The target is a phasin domain-containing protein from Alphaproteobacteria, and the sequence here may be just one domain of it. Its binding site is a long, mostly helical surface rich in alanine, valine, leucine and phenylalanine.

Target sequence: MADPIYQVPNEVRDFAEKSVEQARKAFEGFAGAAHKALHSSSDLPLVPSEAKDMGAKAFSYAEANVNAAFDLAQKLVHAKDPQEVFQLQSEFVKTQLNSIQEQTKELGAAFQRVTTKKT

The starting design is a 66-residue minibinder that meets the site with two helices: KKKLKEFYKSAVSTILKAVKNFMNQFSKFSGSNDSEIKKLLKEFKKAVRELEERIEEFVEEFEEED

Co-folded model of the target and the binder:
């Protein structure tokens, strides 16, 4: 069975894949602690629900963006040829630009609701 | 090729940018000085740097010397 033109030793690929998962697990630990800290602050009964919603959205969006970046890295490690690498990168950039635009729009609307309600 | 190496480096840069944005959002909403969170953040940053090194080694296995 002939190897494809785009070849990486399996051991190097396995190390890269394990490094992606190690970084993802370290992020999960950090994000879990940060999420718990944010929940402790938002347990106060005087915190408006719009402020809690804005904080939860911002945190959730940032977490999703990091996870999407880890997913890209994992796919790139397993790409079978340079064309697939290019396609994966291009799709990711397009998807992330759209996601960031929507996230900014939604956070802006949430922030506006917080400030107008508090007045 | 340089083109392939640039694609993998761009992916790592994207991860680092996403991490930076996550930290900025957390700092704005948490009030900040939880030492446990700072320690976990340092561990996460270390894991990302190790990931960057492994991806660079992965890419170097494909590069041909001119």
């Amino acid at each position: 069975m002939a190897d494809p033109i785009y070849q990486v030793p399996n051991e190097v690929r396995d190390f890269a894949e394990k490094s992606v998962e190690q970084a993802r697990k370290a992020f999960e630990g950090f994000a879990g602690a940060a999420h718990k800290a944010l929940h402790s602050s938002s347990d106060l009964p005087l915190v408006p629900s719009e402020a809690k919603d804005m904080g939860a959205k911002a945190f959730s969006y940032a977490e999703a963006n990091v996870n999407a970046a880890f997913d890209l890295a994992q796919k790139l490690v397993h790409a079978k040829d340079p064309q697939e690498v290019f396609q994966l990168q291009s799709e990711f950039v397009k998807t992330q630009l759209n996601s960031i635009q929507e996230q900014t729009k939604e956070l802006g609307a949430a922030f506006q609701r917080v400030t107008t309600k508090k007045t | 090729k340089k083109k392939l190496k640039e694609f993998y480096k761009s992916a790592v840069s994207t991860i680092l940018k996403a991490v930076k944005n996550f930290m900025n959002q957390f700092s704005k909403f948490s009030g900040s000085n939880d030492s446990e969170i700072k320690k976990l953040l340092k561990e996460f940053k270390k894991a990302v740097r190790e990931l960057e090194e492994r991806i660079e080694e992965f890419v170097e296995e494909f590069e041909e010397e001119d």

All structures and binding effects described here are computed, not measured. Each round introduces mutations into the binder and compares the result with the current lead, the best design so far.

Q: How does p.Thr14Gln/p.Ile37Val compare with the starting design?

A: The two are about level by the score, so the starting design remains the current lead. In binder helix 1, Gln14 rests on target Phe92 as threonine does. In helix 2, the smaller but still hydrophobic Val37 keeps target Phe30 and adds target Ala33.

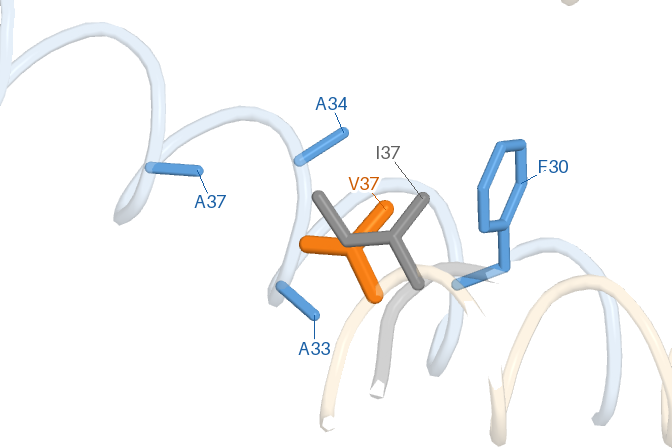
The p.Ile37Val site, with the old side chain gray, the new one orange, and target Phe30, Ala33, Ala34 and Ala37 blue. In every panel, a dashed line is a polar contact in that particular model; the text goes by what most predictions agree on, which may be fewer bonds.

Q: What comes of p.Leu4Val/p.Thr14Asn/p.Phe29Tyr, all in helix 1?

A: This design is far superior by the score, and all three mutations carry forward. Binder Leu4 touches only target Val85, whereas Val4 also meets target Pro82 and Phe86, suggesting that a compact branched side chain suits this hydrophobic patch. Binder Tyr29 keeps target Gly55 and trades target Ala58 for Leu38, while binder Asn14 loosens the contact with target Phe92. Elsewhere, binder Lys3, Ala11 and Val19 find new partners. No single mutation can be given the credit.

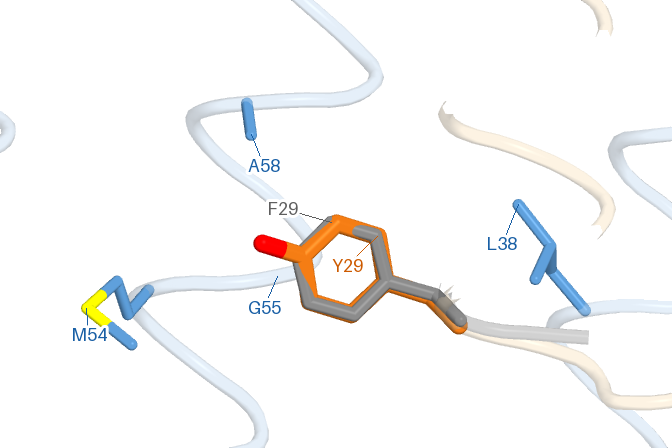
Binder p.Phe29Tyr beside target Leu38, Met54, Gly55 and Ala58.

Q: How does p.Tyr8Phe/p.Arg54Ile fare?

A: By the score it is far inferior, and it is dropped. In helix 1, binder Tyr8 hydrogen-bonds to the backbone of target Leu76. Phenylalanine, lacking the hydroxyl, still touches that leucine but loses the bond and the contact with target Val85. In helix 2, Ile54 keeps arginine's partners, target Phe15, Ala16 and Ser19. The missing bond is a plausible cause, though this round does not isolate it.

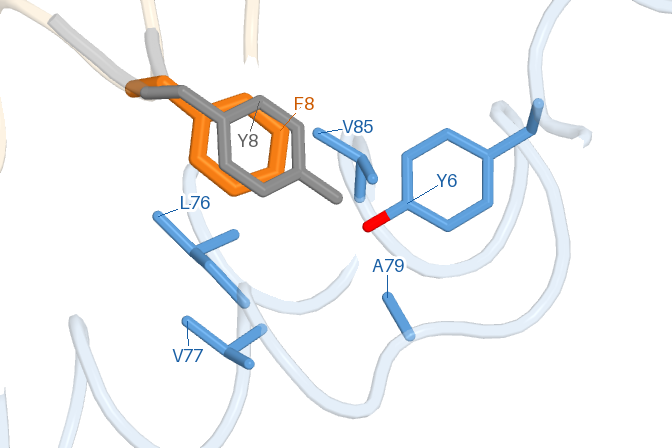
Binder p.Tyr8Phe with target Leu76, Val77 and Val85.

Q: What is the effect of p.Asn14Lys/p.Met23Ile/p.Glu65Ile?

A: The variant is far inferior by the score, so the current lead stays. Binder Lys14 settles against target Phe92, and Ile65, in the binder's tail, adds target Gln7 to Pro4. However, binder Ile23 only grazes target Phe30, where the longer methionine makes full contact, and binder Val4, Ala11 and Val19 each lose a partner. Poorer seating of helix 1 may outweigh the additions.

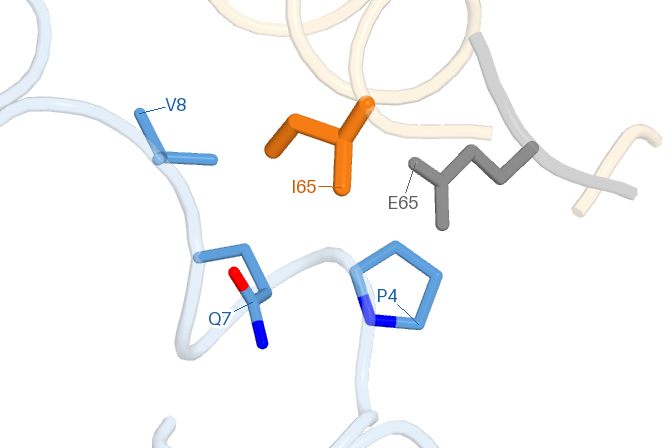
Binder p.Glu65Ile near target Pro4, Gln7 and Val8, with the old binder overlaid on the new pose.

Q: Where does p.Leu41Arg/p.Arg54Lys/p.Glu61Lys, all in helix 2, stand?

A: It is inferior by the score and is set aside. Binder Arg41 keeps target Phe30 but brings a charge to a hydrophobic contact, which may be unfavorable. Binder Lys54 loses target Ala16, and binder Lys61 shifts from target Val8 and Pro9 to Val12. Any of these could contribute.

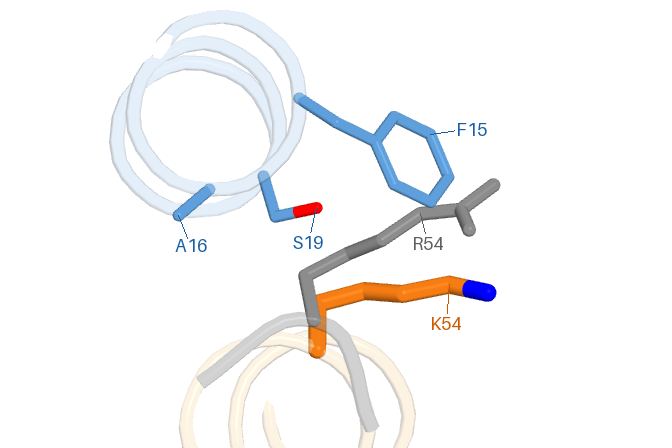
Binder p.Arg54Lys facing target Phe15, Ala16 and Ser19.

Q: What happens with p.Phe7Val/p.Val48Leu?

A: Superior by the score, this design becomes the current lead. In helix 1, Val7 retains phenylalanine's contacts with target Val85, Phe86 and Gln89 and adds target Leu76, so the patch appears not to need a large ring. In helix 2, position 48 exchanges a marginal contact with target Ala23 for one with target Phe70. The contacts point toward Val7, but the two mutations are not tested apart.

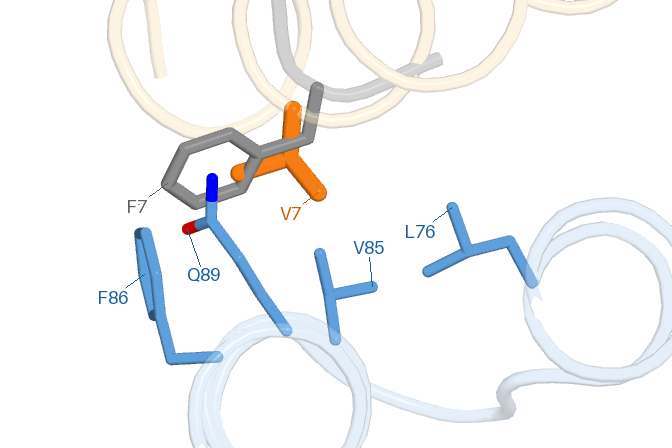
Binder p.Phe7Val among target Leu76, Val85, Phe86 and Gln89.

Q: How does the binder respond to p.Phe22Leu/p.Gln25Leu/p.Ile37Val?

A: The score is essentially unchanged, and none of the three is kept. In helix 1, Leu22 holds most of phenylalanine's partners, including target Phe27, Phe30 and Phe59, while exchanging target Ala31 for Val66. This aromatic cluster seems to accept another sizeable hydrophobic residue. Binder Leu25 moves from target Ala62 to Ala58, and binder Val37 preserves isoleucine's contacts.

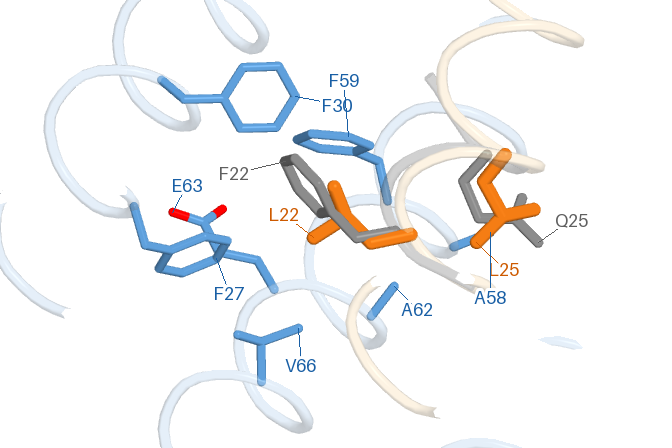
Binder p.Phe22Leu/p.Gln25Leu with target Phe27, Phe30, Ala58, Phe59 and Ala62.

Q: What does p.Val7Lys/p.Phe22Lys/p.Tyr29Met do?

A: It proves far inferior by the score and is discarded. The variant cannot be placed reliably on the target, so its contacts are unknown. In the current lead, binder Val7 lies against target Leu76 and Val85, binder Phe22 in the aromatic cluster, and binder Tyr29 against target Leu38 and Gly55. The cost of burying two charged lysines is a likely explanation.

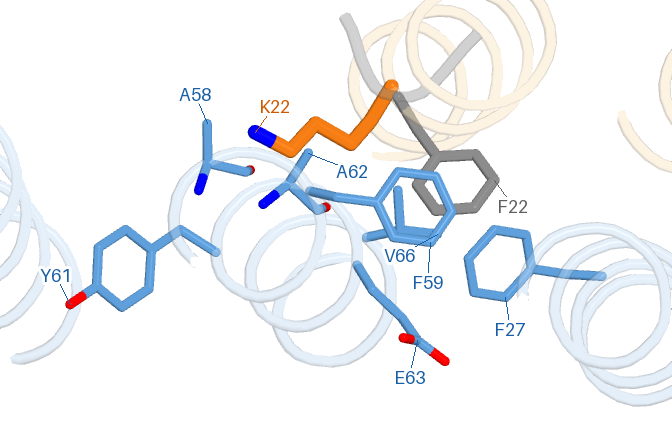
Binder p.Phe22Lys, laid onto the earlier design's pose, near target Phe27, Phe59, Ala62 and Val66.

Q: How does p.Phe44Tyr/p.Arg54His, in helix 2, turn out?

A: The result is inferior by the score, leaving the current lead in place. Binder Tyr44 keeps target Ala26 and Phe27 but loses target Phe30, perhaps because a hydroxyl fits this nonpolar spot poorly. Binder His54 retains target Phe15 and Ser19 and adds a hydrogen bond to the serine, so a new bond does not guarantee an overall gain.

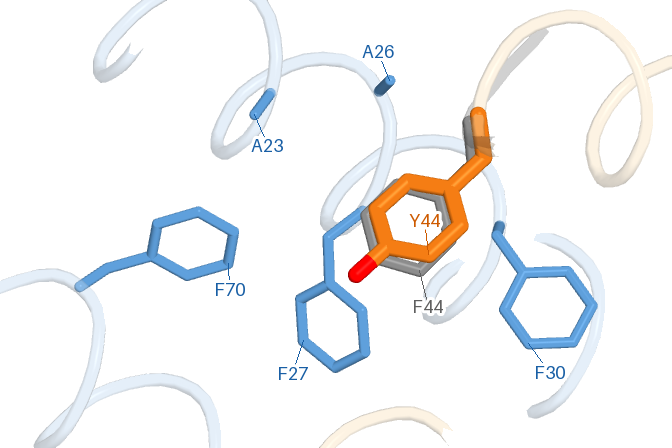
Binder p.Phe44Tyr beside target Ala26, Phe27, Phe30 and Phe70.

Q: What follows from p.Ile15Gln/p.Ile55Thr/p.Glu57Tyr?

A: By the score this variant is far inferior, and it goes no further. No dependable model of its complex emerges. Beforehand, Ile15 in binder helix 1 sits on target Ala69 and Phe70, while Ile55 and Glu57 in helix 2 only brush the target. Making both isoleucines polar may remove packing that supports the interface or the binder's own fold.

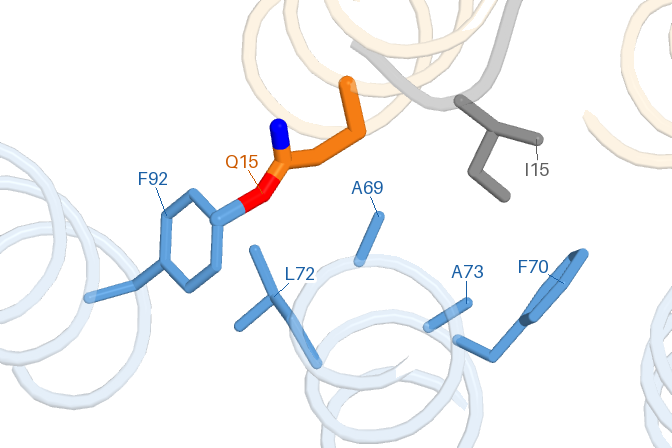
Binder p.Ile15Gln with target Ala69, Phe70, Leu72 and Ala73.

Q: How does p.Gln25Leu/p.Leu48Met compare?

A: It roughly ties by the score, and neither mutation is adopted. Binder Leu25 meets target Ala58 and Phe59 in place of Ala62, and binder Met48 firms up a faint contact with target Phe70. Other contacts appear along helix 1, while binder Leu51 loses target Ala23. The contacts do not explain why the extra packing brings no benefit.

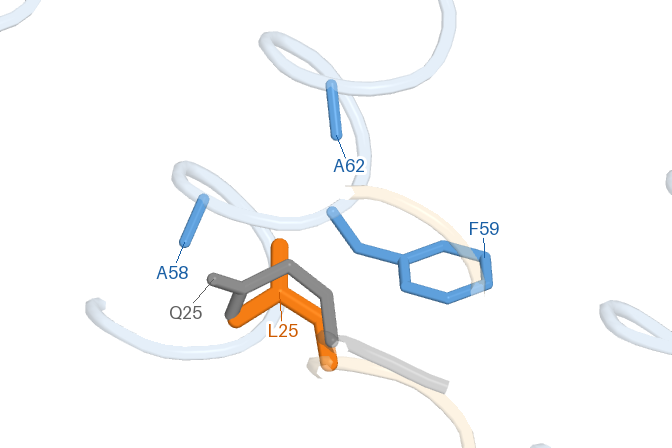
Binder p.Gln25Leu next to target Ala58, Phe59 and Ala62.

Q: What is the outcome of p.Leu41His/p.Phe58Tyr, in helix 2?

A: Far inferior by the score, the pair is rejected. Binder Phe58 nestles among target Val8, Val12, Arg13, Ala16 and Val77, but Tyr58 keeps only target Val12, suggesting that the pocket does not accommodate the hydroxyl. Binder His41 still touches target Phe30, although its greater polarity may also carry a cost.

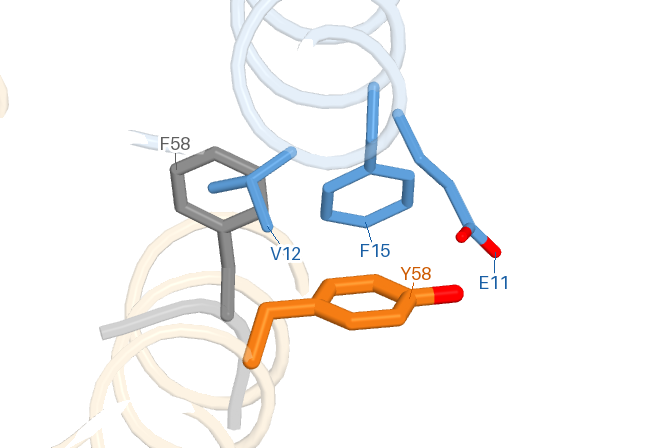
Binder p.Phe58Tyr near target Glu11, Val12 and Phe15, with the old binder overlaid on the new pose.

Q: What comes of p.Leu40Phe/p.Glu57Met/p.Glu61Tyr, also in helix 2?

A: The score hardly moves, and the current lead stands. Binder position 40 still meets target Phe30, position 57 still skims target Val12, and position 61 still lies on target Val8, Pro9 and Val12. The replacements find no new partners, which fits the even result.

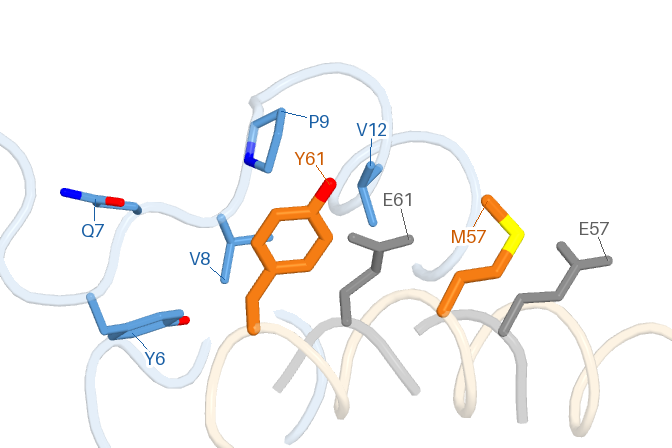
Binder p.Glu61Tyr/p.Glu57Met alongside target Val8, Pro9 and Val12.

Q: How does p.Ala18Leu/p.Phe22Leu/p.Arg54Tyr fare?

A: This combination is inferior by the score and is not retained. In helix 1, Leu18 adds target Asn65 to Val66, while Leu22 gives up target Ala31. Binder Tyr54 keeps target Phe15 and Ser19, but binder Phe44 loses target Phe30. Since Leu22 is tolerated in an earlier round, suspicion falls on the other mutations or on the combination.

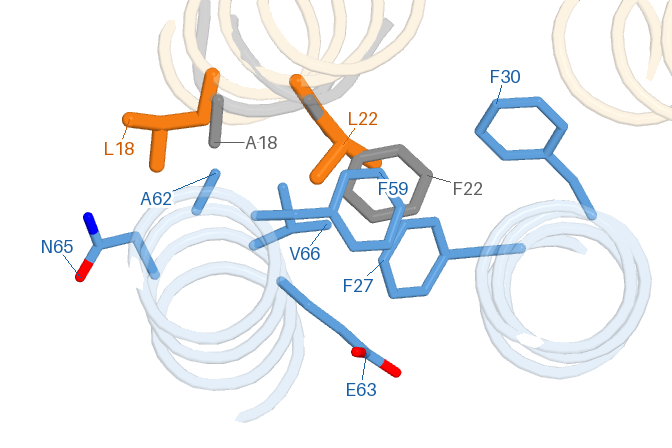
Binder p.Phe22Leu/p.Ala18Leu with target Phe27, Phe30, Phe59, Asn65 and Val66.

Q: What happens with p.Lys3Met/p.Gln25Leu/p.Phe26Ala, in helix 1?

A: The design comes out inferior by the score, so nothing carries forward. Binder Phe26 spans target Ala34, Leu38 and Phe59, whereas alanine reaches only the last. Binder Met3 keeps target Phe86, and binder Leu25, tolerated twice before, shifts from target Ala62 to Ala58. Loss of the large ring is the likeliest cause.

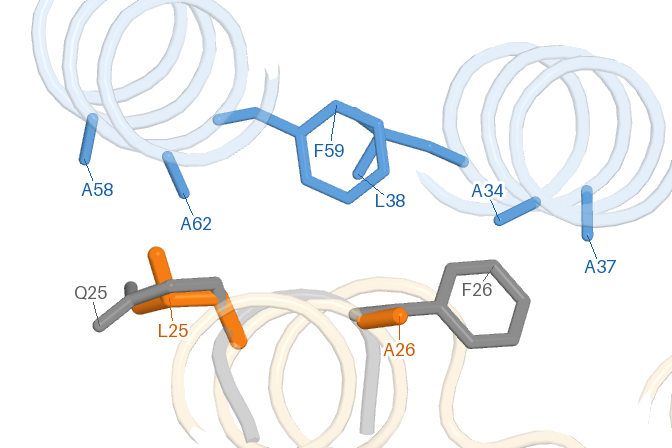
Binder p.Phe26Ala/p.Gln25Leu facing target Ala34, Leu38, Ala58 and Phe59.

Q: Where does p.Glu50Val/p.Leu51Met/p.Asp66Asn stand?

A: It is superior by the score and takes over as the current lead. In helix 2, Met51 keeps leucine's partners, target Ser19, Val20 and Ala23, and position 50 still only grazes target Ser19. The binder's terminal residue 66 has no stable contact in either form. Elsewhere, binder Phe22, Phe44 and Ile55 gain target Val66, Phe70 and Val20, respectively, while binder Phe58 loses target Val12. Flexible methionine may let the helices settle, but the mutated residues' own contacts do not explain the gain.

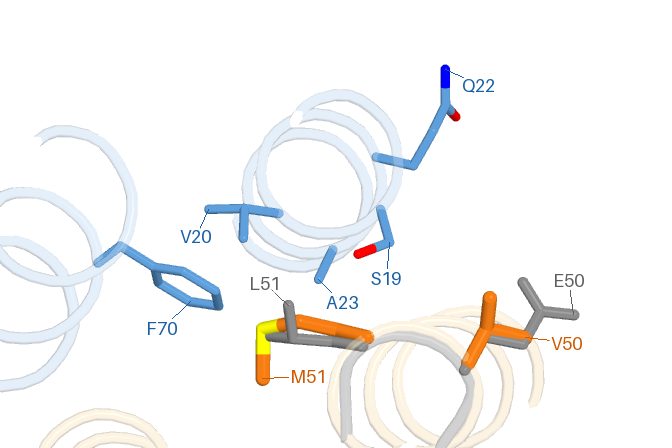
Binder p.Leu51Met/p.Glu50Val beside target Ser19, Val20, Gln22 and Ala23.

Q: What is the effect of p.Ala18Lys/p.Val50Ser/p.Glu65Asn?

A: By the score it is on a par with the current lead, which stays. Binder Lys18 adds target Asn65 to Val66, perhaps packing its hydrocarbon stem while leaving the charge exposed. Binder Ser50 remains marginal at target Ser19. In the tail, Asn65 newly touches target Tyr6 and Gln7 and hydrogen-bonds to the latter's backbone, while binder Phe62 loses target Ile5.

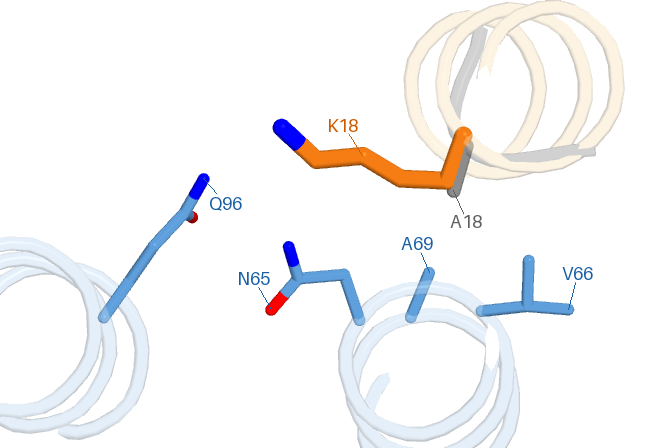
Binder p.Ala18Lys near target Asn65, Val66, Ala69 and Gln96.

The best design overall carries p.Leu4Val/p.Phe7Val/p.Thr14Asn/p.Phe29Tyr/p.Val48Leu/p.Glu50Val/p.Leu51Met/p.Asp66Asn. It is far superior to the start by the score, and its interface is predicted with confidence.

Final sequence: KKKVKEVYKSAVSNILKAVKNFMNQFSKYSGSNDSEIKKLLKEFKKALRVMEERIEEFVEEFEEEN

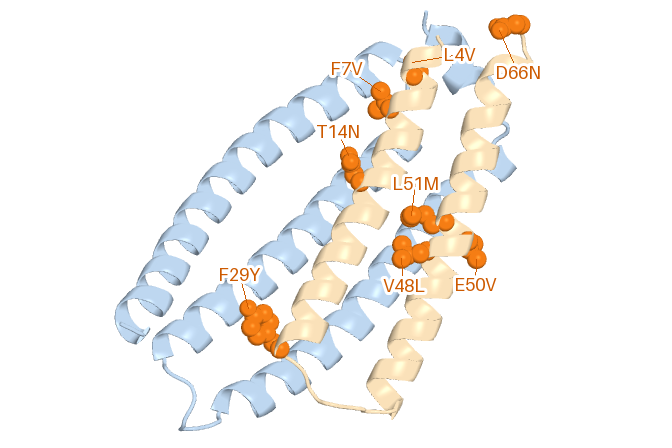
The whole final complex, with the target pale blue, the binder pale orange, and side chains that differ from the start as orange spheres.

The predictions favor a long hydrophobic face across both binder helices. On helix 1, that means compact valines at positions 4 and 7 against target Val85 and Phe86, a tyrosine at 8 bonding to the backbone of target Leu76, and a nonpolar residue at 15 against target Ala69 and Phe70. Large hydrophobic residues at binder positions 22 and 26 cover the region around target Phe59. On helix 2, the favored design has phenylalanines at 44 and 58, methionine at 51 against target Val20 and Ala23, and nonpolar residues at 37, 40 and 41, which join binder Met23 around target Phe30. Binder Arg54 is worth keeping, since every round that replaces it is inferior.

Because the mutations come in groups, the cautions are inferences. The predictions lean against charged or polar residues at binder positions 7, 15, 22 and 41, against adding a hydroxyl at 44 or 58, and against removing the hydroxyl at 8 or the ring at 26.